User: A phenylalanine on a helix of the sugar phosphatase YidA, from Enterobacterales, sits amid charged residues at the site this nanobody covers. How do the two proteins meet?

Target: MRWCRKAADGSTVAQTALSYDDYRFLEKLSREVGSHFHALDRNTLYTANRDISYYTVHESYVATIPLVFCEAENMDPATQFLKVMMIDEPAILDKAIARIPAEVKEKYTVLKSGAVLPRNPR

Starting nanobody: QVQLQESGGGLVQAGGSLRLSCAASGRTESIFRVGWFRQAPGKEREFVAAILLHLGTTKYVDSVKGRFTISRDNSKNTVYLEMNSLKPEDTAVYYCGASESPLSSTLREEEVDYWGQGTQVTVSS

A model of the two together, with the target as the first chain:
């Protein structure tokens, strides 16, 4: 689930980079609502989850970018995030999204990304 | 650890104004909500106002709506309560409380992780 800011007219501002303050707020929110979370700048995929999600590892592998563990409070405030995402099993994400407060949903939108499972057992 | 220090309390005549400040120090980056509570003599502490720092959204108890305004400075390390049209029933010790949880714009007393020591507000008739 990718976070984007909304414009005043309710449209998604997809190209507006999320600030460091947005990152800190959304990372903390992900823990409170019960979802794994990662963020991407131009070069690196970051997570502060000690129980690294399969979906985070998969993103690093597919995008061919390094995965770095970094506590949110230790993140460089100058970091310019391209993507900030909640990622987890679909049922876990549905429960997490339901717990997001209405005022957050007024300021942000969540873009669903399809789950691409690379292992199709046949 | 976070420390909170209230200031700006005092004695004021009914109809007057005061501005309370709550200055946070320490690991302030872990704080997402700040609220004001008050305790009048012989009463339980009650919620007055809260702000969700990142979004700036606010909530107030009905008895202060339109008279009190909670706000924050640009650093989000200081939160204010601007109190206008003060009444004798606003007399209380005012406490700021801070929470590490961003889950709402309101703030319940049990969600407060850090408390200030309080500042006295006295409104004379």
């Amino acid at each position: 689930m990718r976070w984007c800011r909304k414009a005043a007219d309710g449209s998604t501002v997809a190209q507006t980079a999320l600030s460091y303050d947005d990152y800190r707020f959304l990372e903390k929110l992900s823990r409170e609502v019960g979802s794994h979370f990662h963020a991407l700048d131009r070069n690196t995929l970051y997570t502060a989850n000690r129980d690294i999600s399969y979906y985070t590892v998969h993103e690093s592998y597919v995008a061919t970018i390094p995965l770095v563990f970094c506590e949110a409070e230790n993140m460089d405030p100058a970091t310019q995030f391209l993507k900030v995402m909640m990622i987890d099993e679909p049922a876990i994400l549905d429960k997490a999204i339901a717990r997001i407060p209405a005022e957050v949903k007024e300021k942000y939108t969540v873009l669903k990304s399809g789950a691409v499972l690379p292992r199709n057992p046949r | 650890q976070v420390q909170l220090q209230e200031s700006g309390g005092g004695l004021v005549q009914a109809g007057g104004s005061l501005r309370l400040s709550c200055a946070a120090s320490g690991r302030t980056e872990s704080i997402f909500r700040v609220g004001w509570f008050r305790q009048a003599p012989g009463k339980e502490r009650e919620f007055v106002a809260a702000i969700l720092l990142h979004l700036g959204t606010t909530k107030y108890v009905d008895s202060v709506k339109g008279r009190f305004t909670i706000s924050r400075d640009n650093s989000k390390n200081t939160v204010y309560l601007e109190m206008n049209s003060l009444k004798p029933e606003d007399t209380a010790v005012y406490y700021c409380g801070a929470s590490e949880s961003p889950l709402s714009s309101t703030l319940r007393e049990e969600e407060v992780d850090y408390w200030g020591q309080g500042t006295q507000v006295t409104v004379s008739s």

Model: All structures and binding effects here are computed, not measured. Numbering is sequential along each chain. That phenylalanine, target Phe25, touches binder Phe32 in CDR1, Leu52, His54 and Leu55 in CDR2, and Pro102 in CDR3. Nearby, CDR3 hydrogen-bonds to target Glu32 and Glu103.

User: What does the first trial, L52M/L55D in the binder's CDR2, do?

Model: It brings a large predicted loss. Both leucines lie against target Phe25, with Leu55 also reaching target Glu103, Val104 and Lys107, but the mutant cannot be placed reliably. Aspartate probably suits this hydrophobic patch poorly, though either mutation could be responsible.

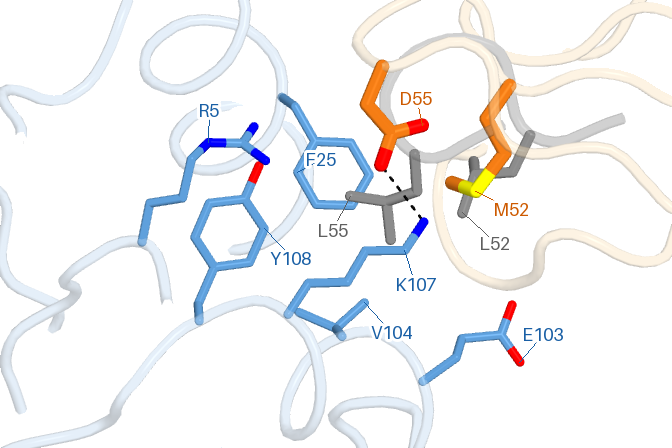
L52M/L55D, with old side chains gray, new ones orange, and target residues including Phe25, Glu103, Val104 and Lys107 blue. Each close-up shows one of several predicted models, with close polar atoms joined by dashes; the description keeps to bonds found in a majority of the models.

User: And L55I alone?

Model: Computed binding goes down. Isoleucine keeps target Phe25 and Lys107 but loses Glu103 and Val104, and binder Leu52 leaves Phe25. Both side chains are hydrophobic, so shape seems to matter.

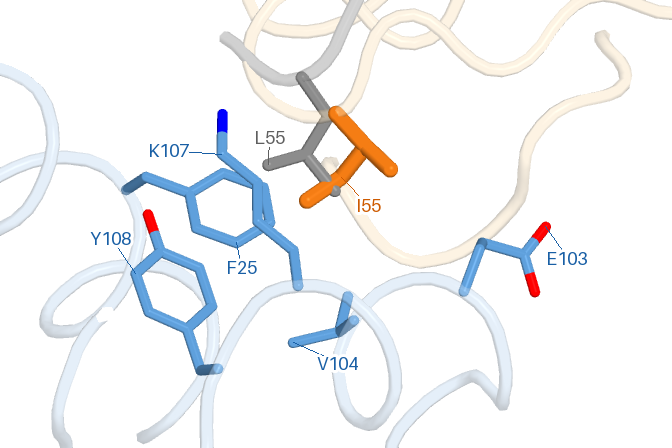
L55I beside target Phe25, Glu103, Val104 and Lys107.

User: What about T106D in CDR3?

Model: Predicted affinity is about the same. Neither residue makes a lasting target contact, while binder Glu29 comes near the like-charged target Glu73. The starting design remains the running best.

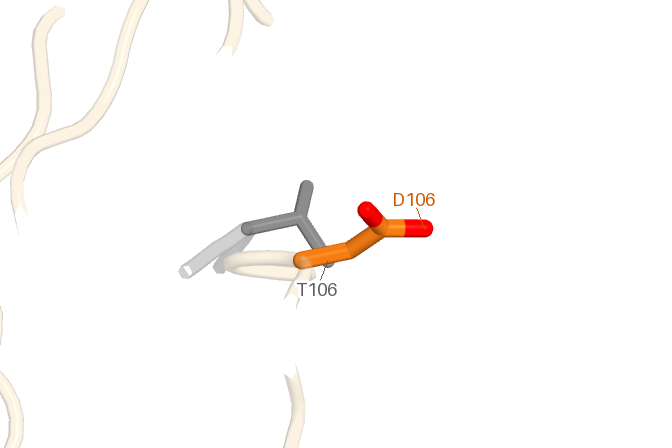
T106D, with no target residue close enough to draw.

User: L103M, in the same loop?

Model: This is a predicted gain, and it is carried forward. Leucine touches only target Glu32, whereas methionine also reaches target Val33 and Pro101. Its longer, flexible chain plausibly fits this nonpolar surface better.

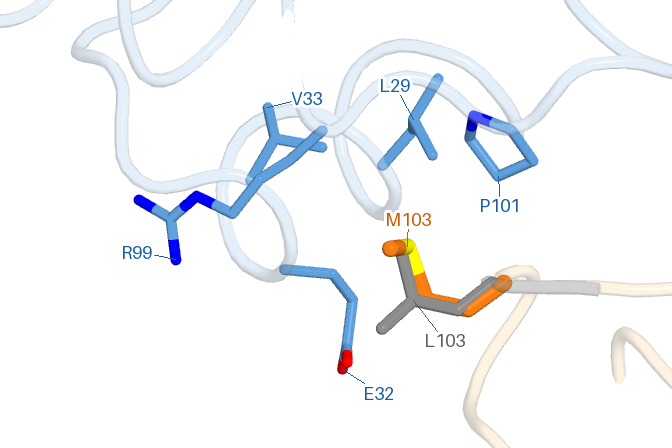
L103M near target Glu32, Val33 and Pro101.

User: How does the neighboring P102Y fare?

Model: The modelled interaction gets much weaker. Proline nestles among target Phe25, Lys28, Leu29 and Glu32, and with tyrosine no dependable complex emerges. The larger ring may not fit, and the loop may need proline's rigidity.

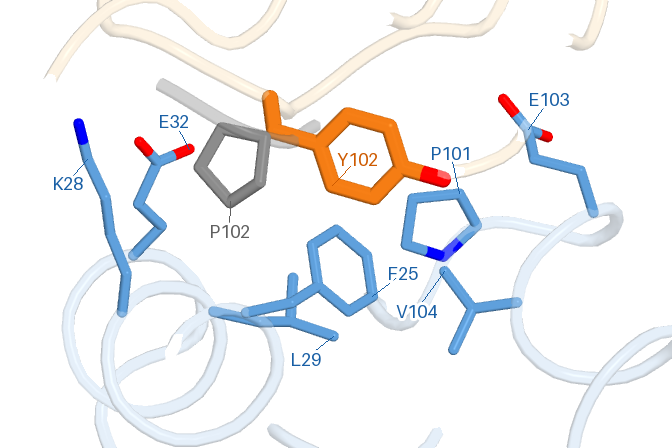
P102Y with target Phe25, Lys28, Leu29 and Glu32.

User: And S101N, one step back?

Model: Predicted affinity is lower. Serine hydrogen-bonds to target Glu32, which asparagine only grazes. An amide can donate hydrogen bonds too, so the short hydroxyl's geometry probably suits this carboxylate better.

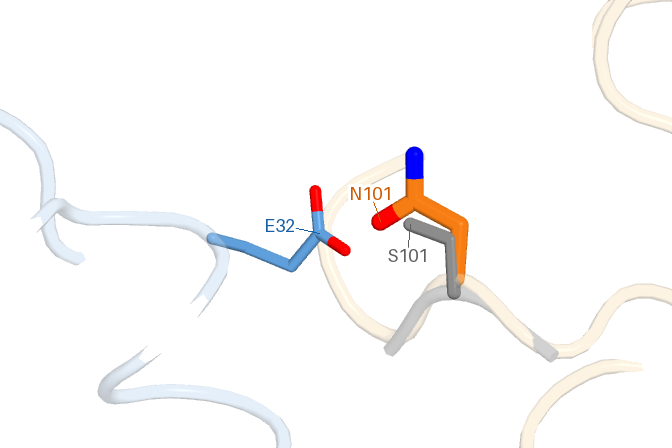
S101N beside target Glu32.

User: What happens with S104G in CDR3?

Model: Computed binding goes up, and Gly104 joins Met103 in the running best. Serine brushes target Glu103, and glycine brushes both it and target Pro101. Binder Thr57 now rests against Glu103, while binder Leu55 leaves target Phe25. Glycine may help by letting the loop settle differently.

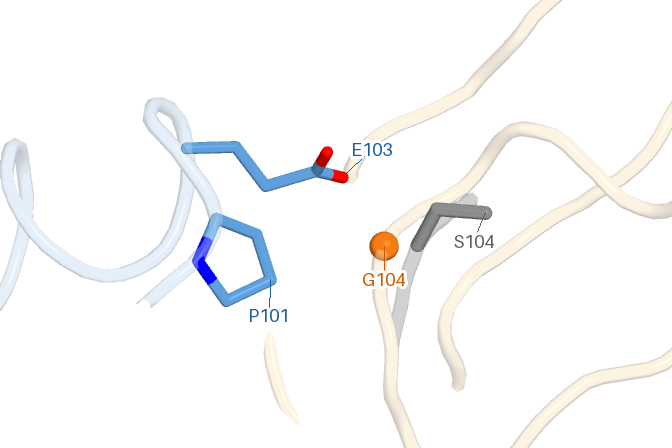
S104G near target Pro101 and Glu103.

User: S30T, over in CDR1?

Model: The modelled interaction is essentially unchanged. Neither serine nor threonine holds a contact with the target, and the mutation is not kept.

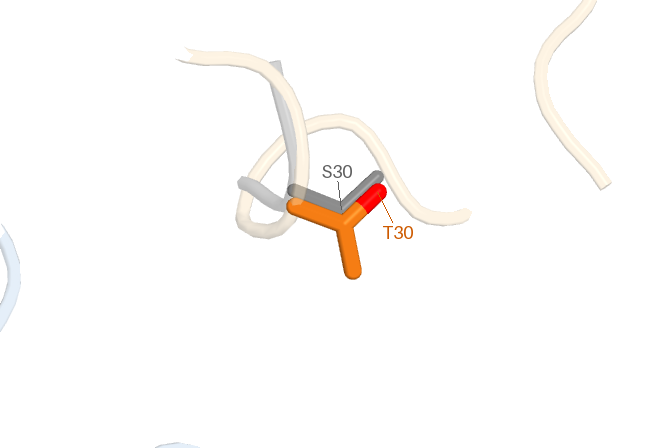
S30T, with no target residue within drawing range.

User: What about F32V in that loop?

Model: The predicted loss is large. Phenylalanine spans target Arg24, Phe25 and Lys28, while valine reaches only Lys28. Hydrogen bonds from binder Glu29 to target Arg24 and binder Ser101 to target Glu32 also disappear, suggesting that the broad ring helps seat more than one loop.

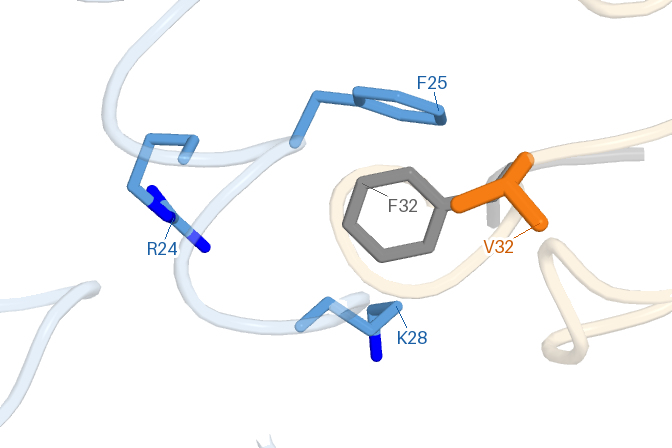
F32V with target Arg24, Phe25 and Lys28.

User: How does R27Q/S105A, in CDR1 and CDR3, compare?

Model: Computed binding goes down. Glutamine gives up arginine's salt bridge with target Glu73. Alanine keeps the backbone hydrogen bond to target Glu103 but lacks serine's side-chain bond. Either missing interaction could matter, and this trial cannot separate them.

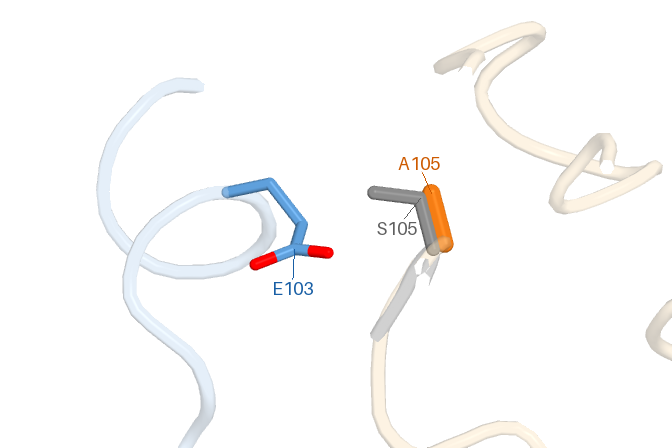
S105A beside target Glu103.

User: And H54Y/E100T, in CDR2 and CDR3?

Model: Predicted affinity holds about level, so the running best stays. Histidine contacts target Asp21, Asp22 and Phe25 and hydrogen-bonds to Asp22 and Tyr108. Tyrosine instead lies against target Asp21 and Arg24, hydrogen-bonding to the latter, perhaps an even trade. Binder position 100 only skims target Lys28 either way.

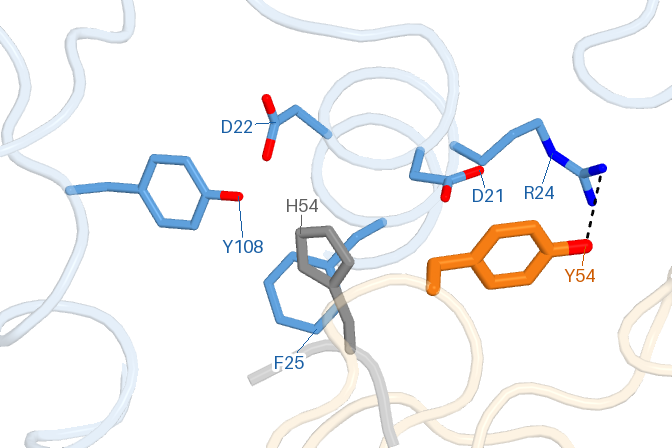
H54Y among target Asp21, Asp22, Arg24, Phe25 and Tyr108.

User: What does F32Q/L52V do?

Model: Computed binding goes down sharply. Binder Phe32 covers target Arg24, Phe25 and Lys28, and binder Leu52 covers target Phe25 and Glu103, but their replacements merely graze Phe25. Less hydrophobic bulk around that ring is a likely cause, with each mutation's share unknown.

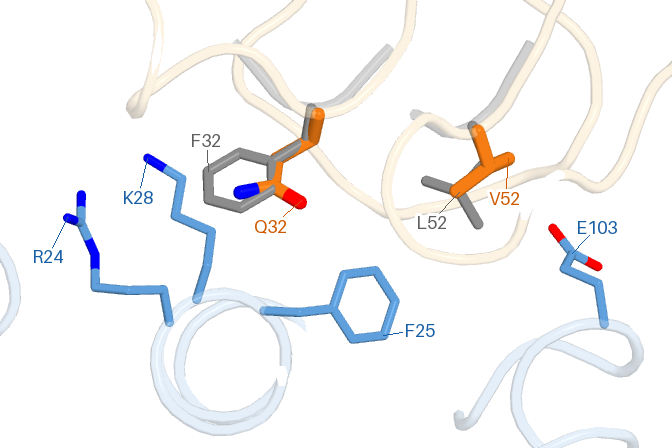
F32Q/L52V with target Arg24, Phe25, Lys28 and Glu103.

User: And L52Y by itself?

Model: Predicted affinity is far lower. Tyrosine keeps leucine's contact with target Glu103 but loses Phe25, and hydrogen bonds elsewhere to target Arg24, Glu32 and Glu103 vanish. The space seems sized for leucine, with a rigid ring disturbing its neighbors.

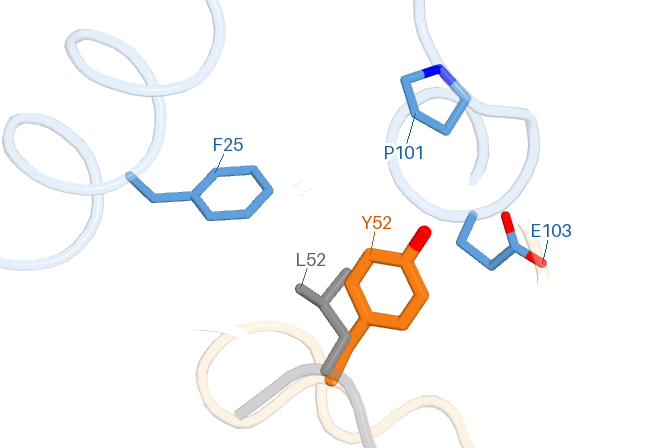
L52Y near target Phe25, Pro101 and Glu103.

User: How about G56R/M103L?

Model: The modelled interaction gets weaker. In CDR2, neither glycine nor arginine engages the target steadily. Restoring leucine in CDR3 trades target Val33 for Leu29 while keeping Glu32 and Pro101. The earlier L103M trial points to this reversal as the likely cause.

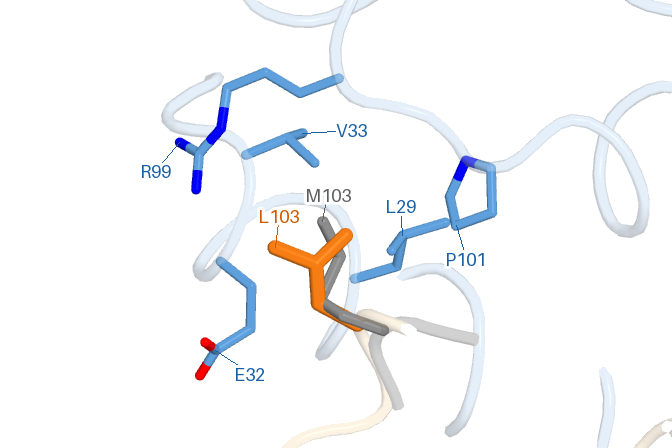
M103L with target Leu29, Glu32, Val33 and Pro101.

User: What comes of T57H/S105T, in CDR2 and CDR3?

Model: Computed binding hardly moves, and neither mutation is kept. Histidine swaps threonine's hydrogen bond to target Glu103 for one to Glu106, and leans on target Glu103 and Lys107. Binder Thr105 preserves both of serine's bonds to Glu103. Binder Ser101 loses its bond to target Glu32, so the changes may cancel.

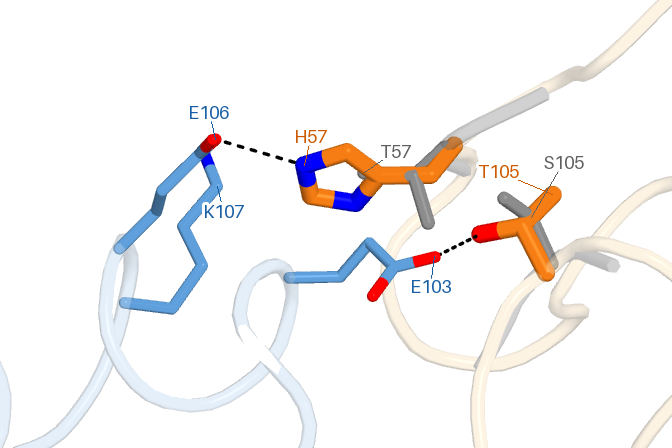
T57H/S105T beside target Glu103, Glu106 and Lys107.

User: And M103L/E110D, both in CDR3?

Model: That gives a predicted loss. Binder position 110 has no stable target contact with either acid, and leucine again trades target Val33 for Leu29. This fits the idea that methionine's reach is useful.

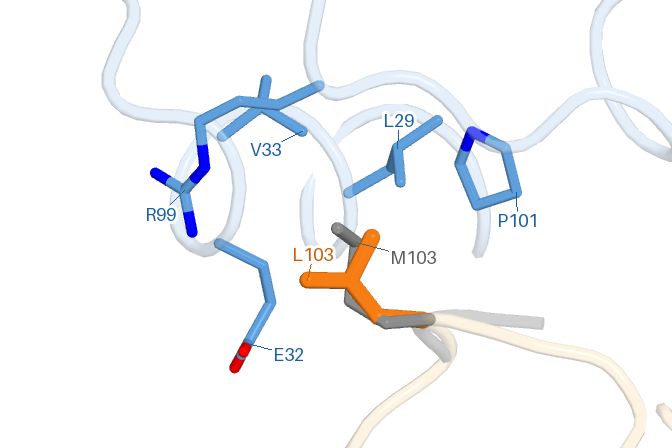
M103L among target Leu29, Glu32, Val33 and Pro101.

User: What about R27Q/G104S?

Model: Predicted affinity is lower. Glutamine loses the salt bridge to target Glu73. Serine no longer brushes target Pro101 as glycine does, and binder Thr57 stops resting against target Glu103. Undoing S104G probably contributes, leaving the salt bridge's own value uncertain.

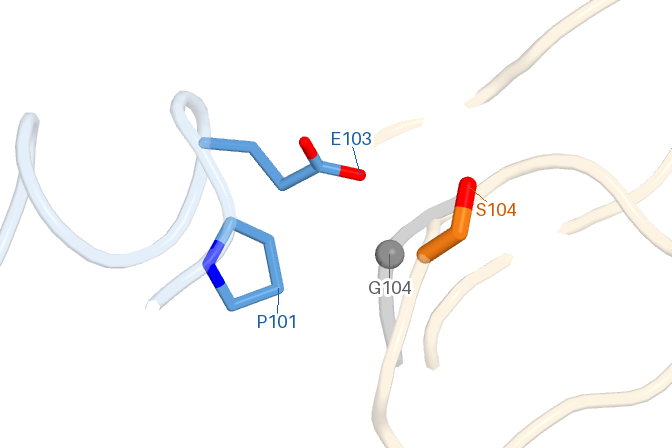
G104S near target Pro101 and Glu103.

User: And G56R/T106D?

Model: The modelled interaction gets stronger, and both mutations enter the running best. Neither position touches the target steadily before or after, so direct contacts do not explain it. Binder Leu55 gains target Phe25 and Tyr108, but also does so in trials without a predicted gain. T106D alone is neutral in the starting design and G56R is never tried alone, so the credit stays with the pair.

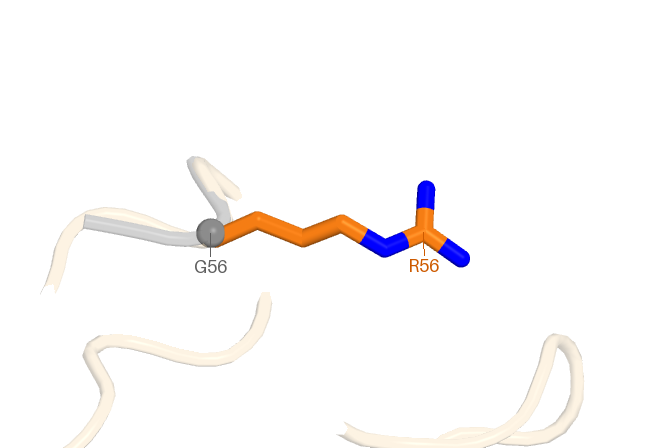
G56R, with no target residue near enough to show.

User: Which design is best overall?

Model: The one carrying G56R/L103M/S104G/T106D. Its predicted affinity is far higher than the starting design's, and its interface is modelled with confidence.

Final nanobody: QVQLQESGGGLVQAGGSLRLSCAASGRTESIFRVGWFRQAPGKEREFVAAILLHLRTTKYVDSVKGRFTISRDNSKNTVYLEMNSLKPEDTAVYYCGASESPMGSDLREEEVDYWGQGTQVTVSS

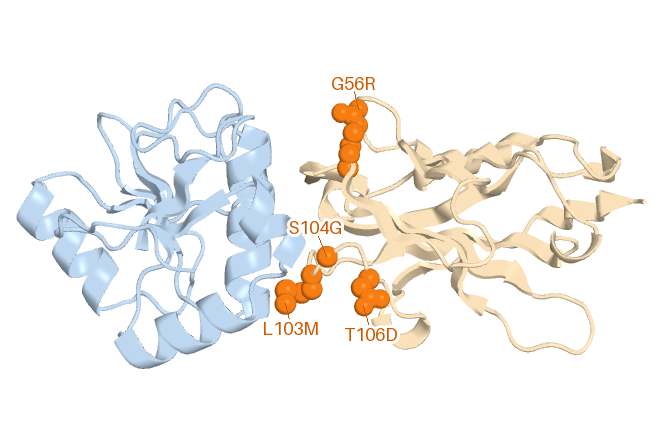
The whole final complex, with the target pale blue, the binder pale orange, and side chains that differ from the start as orange spheres.

User: What does this target want from a binder?

Model: The predictions favor a closely fitted hydrophobic collar around target Phe25: the binder's aromatic Phe32, compact Pro102, and leucines at 52 and 55. In CDR3 they prefer Met103, long enough to reach target Val33, followed by flexible Gly104. Binder Arg56 and Asp106 are favored together, for unclear reasons.

Around that core, they favor polar partners for the target's acids, with a small hydroxyl at binder position 101 facing target Glu32. A hydroxyl at binder 105 for target Glu103 and binder Arg27 for target Glu73 also look worth keeping, though that evidence comes only from paired mutations. Binder positions 54 and 57 appear to tolerate other hydrogen-bonding side chains.

The predictions argue against shrinking binder Phe32, putting tyrosine at binder 52 or 102, or changing the branching of Leu55, and probably against a negative charge there too.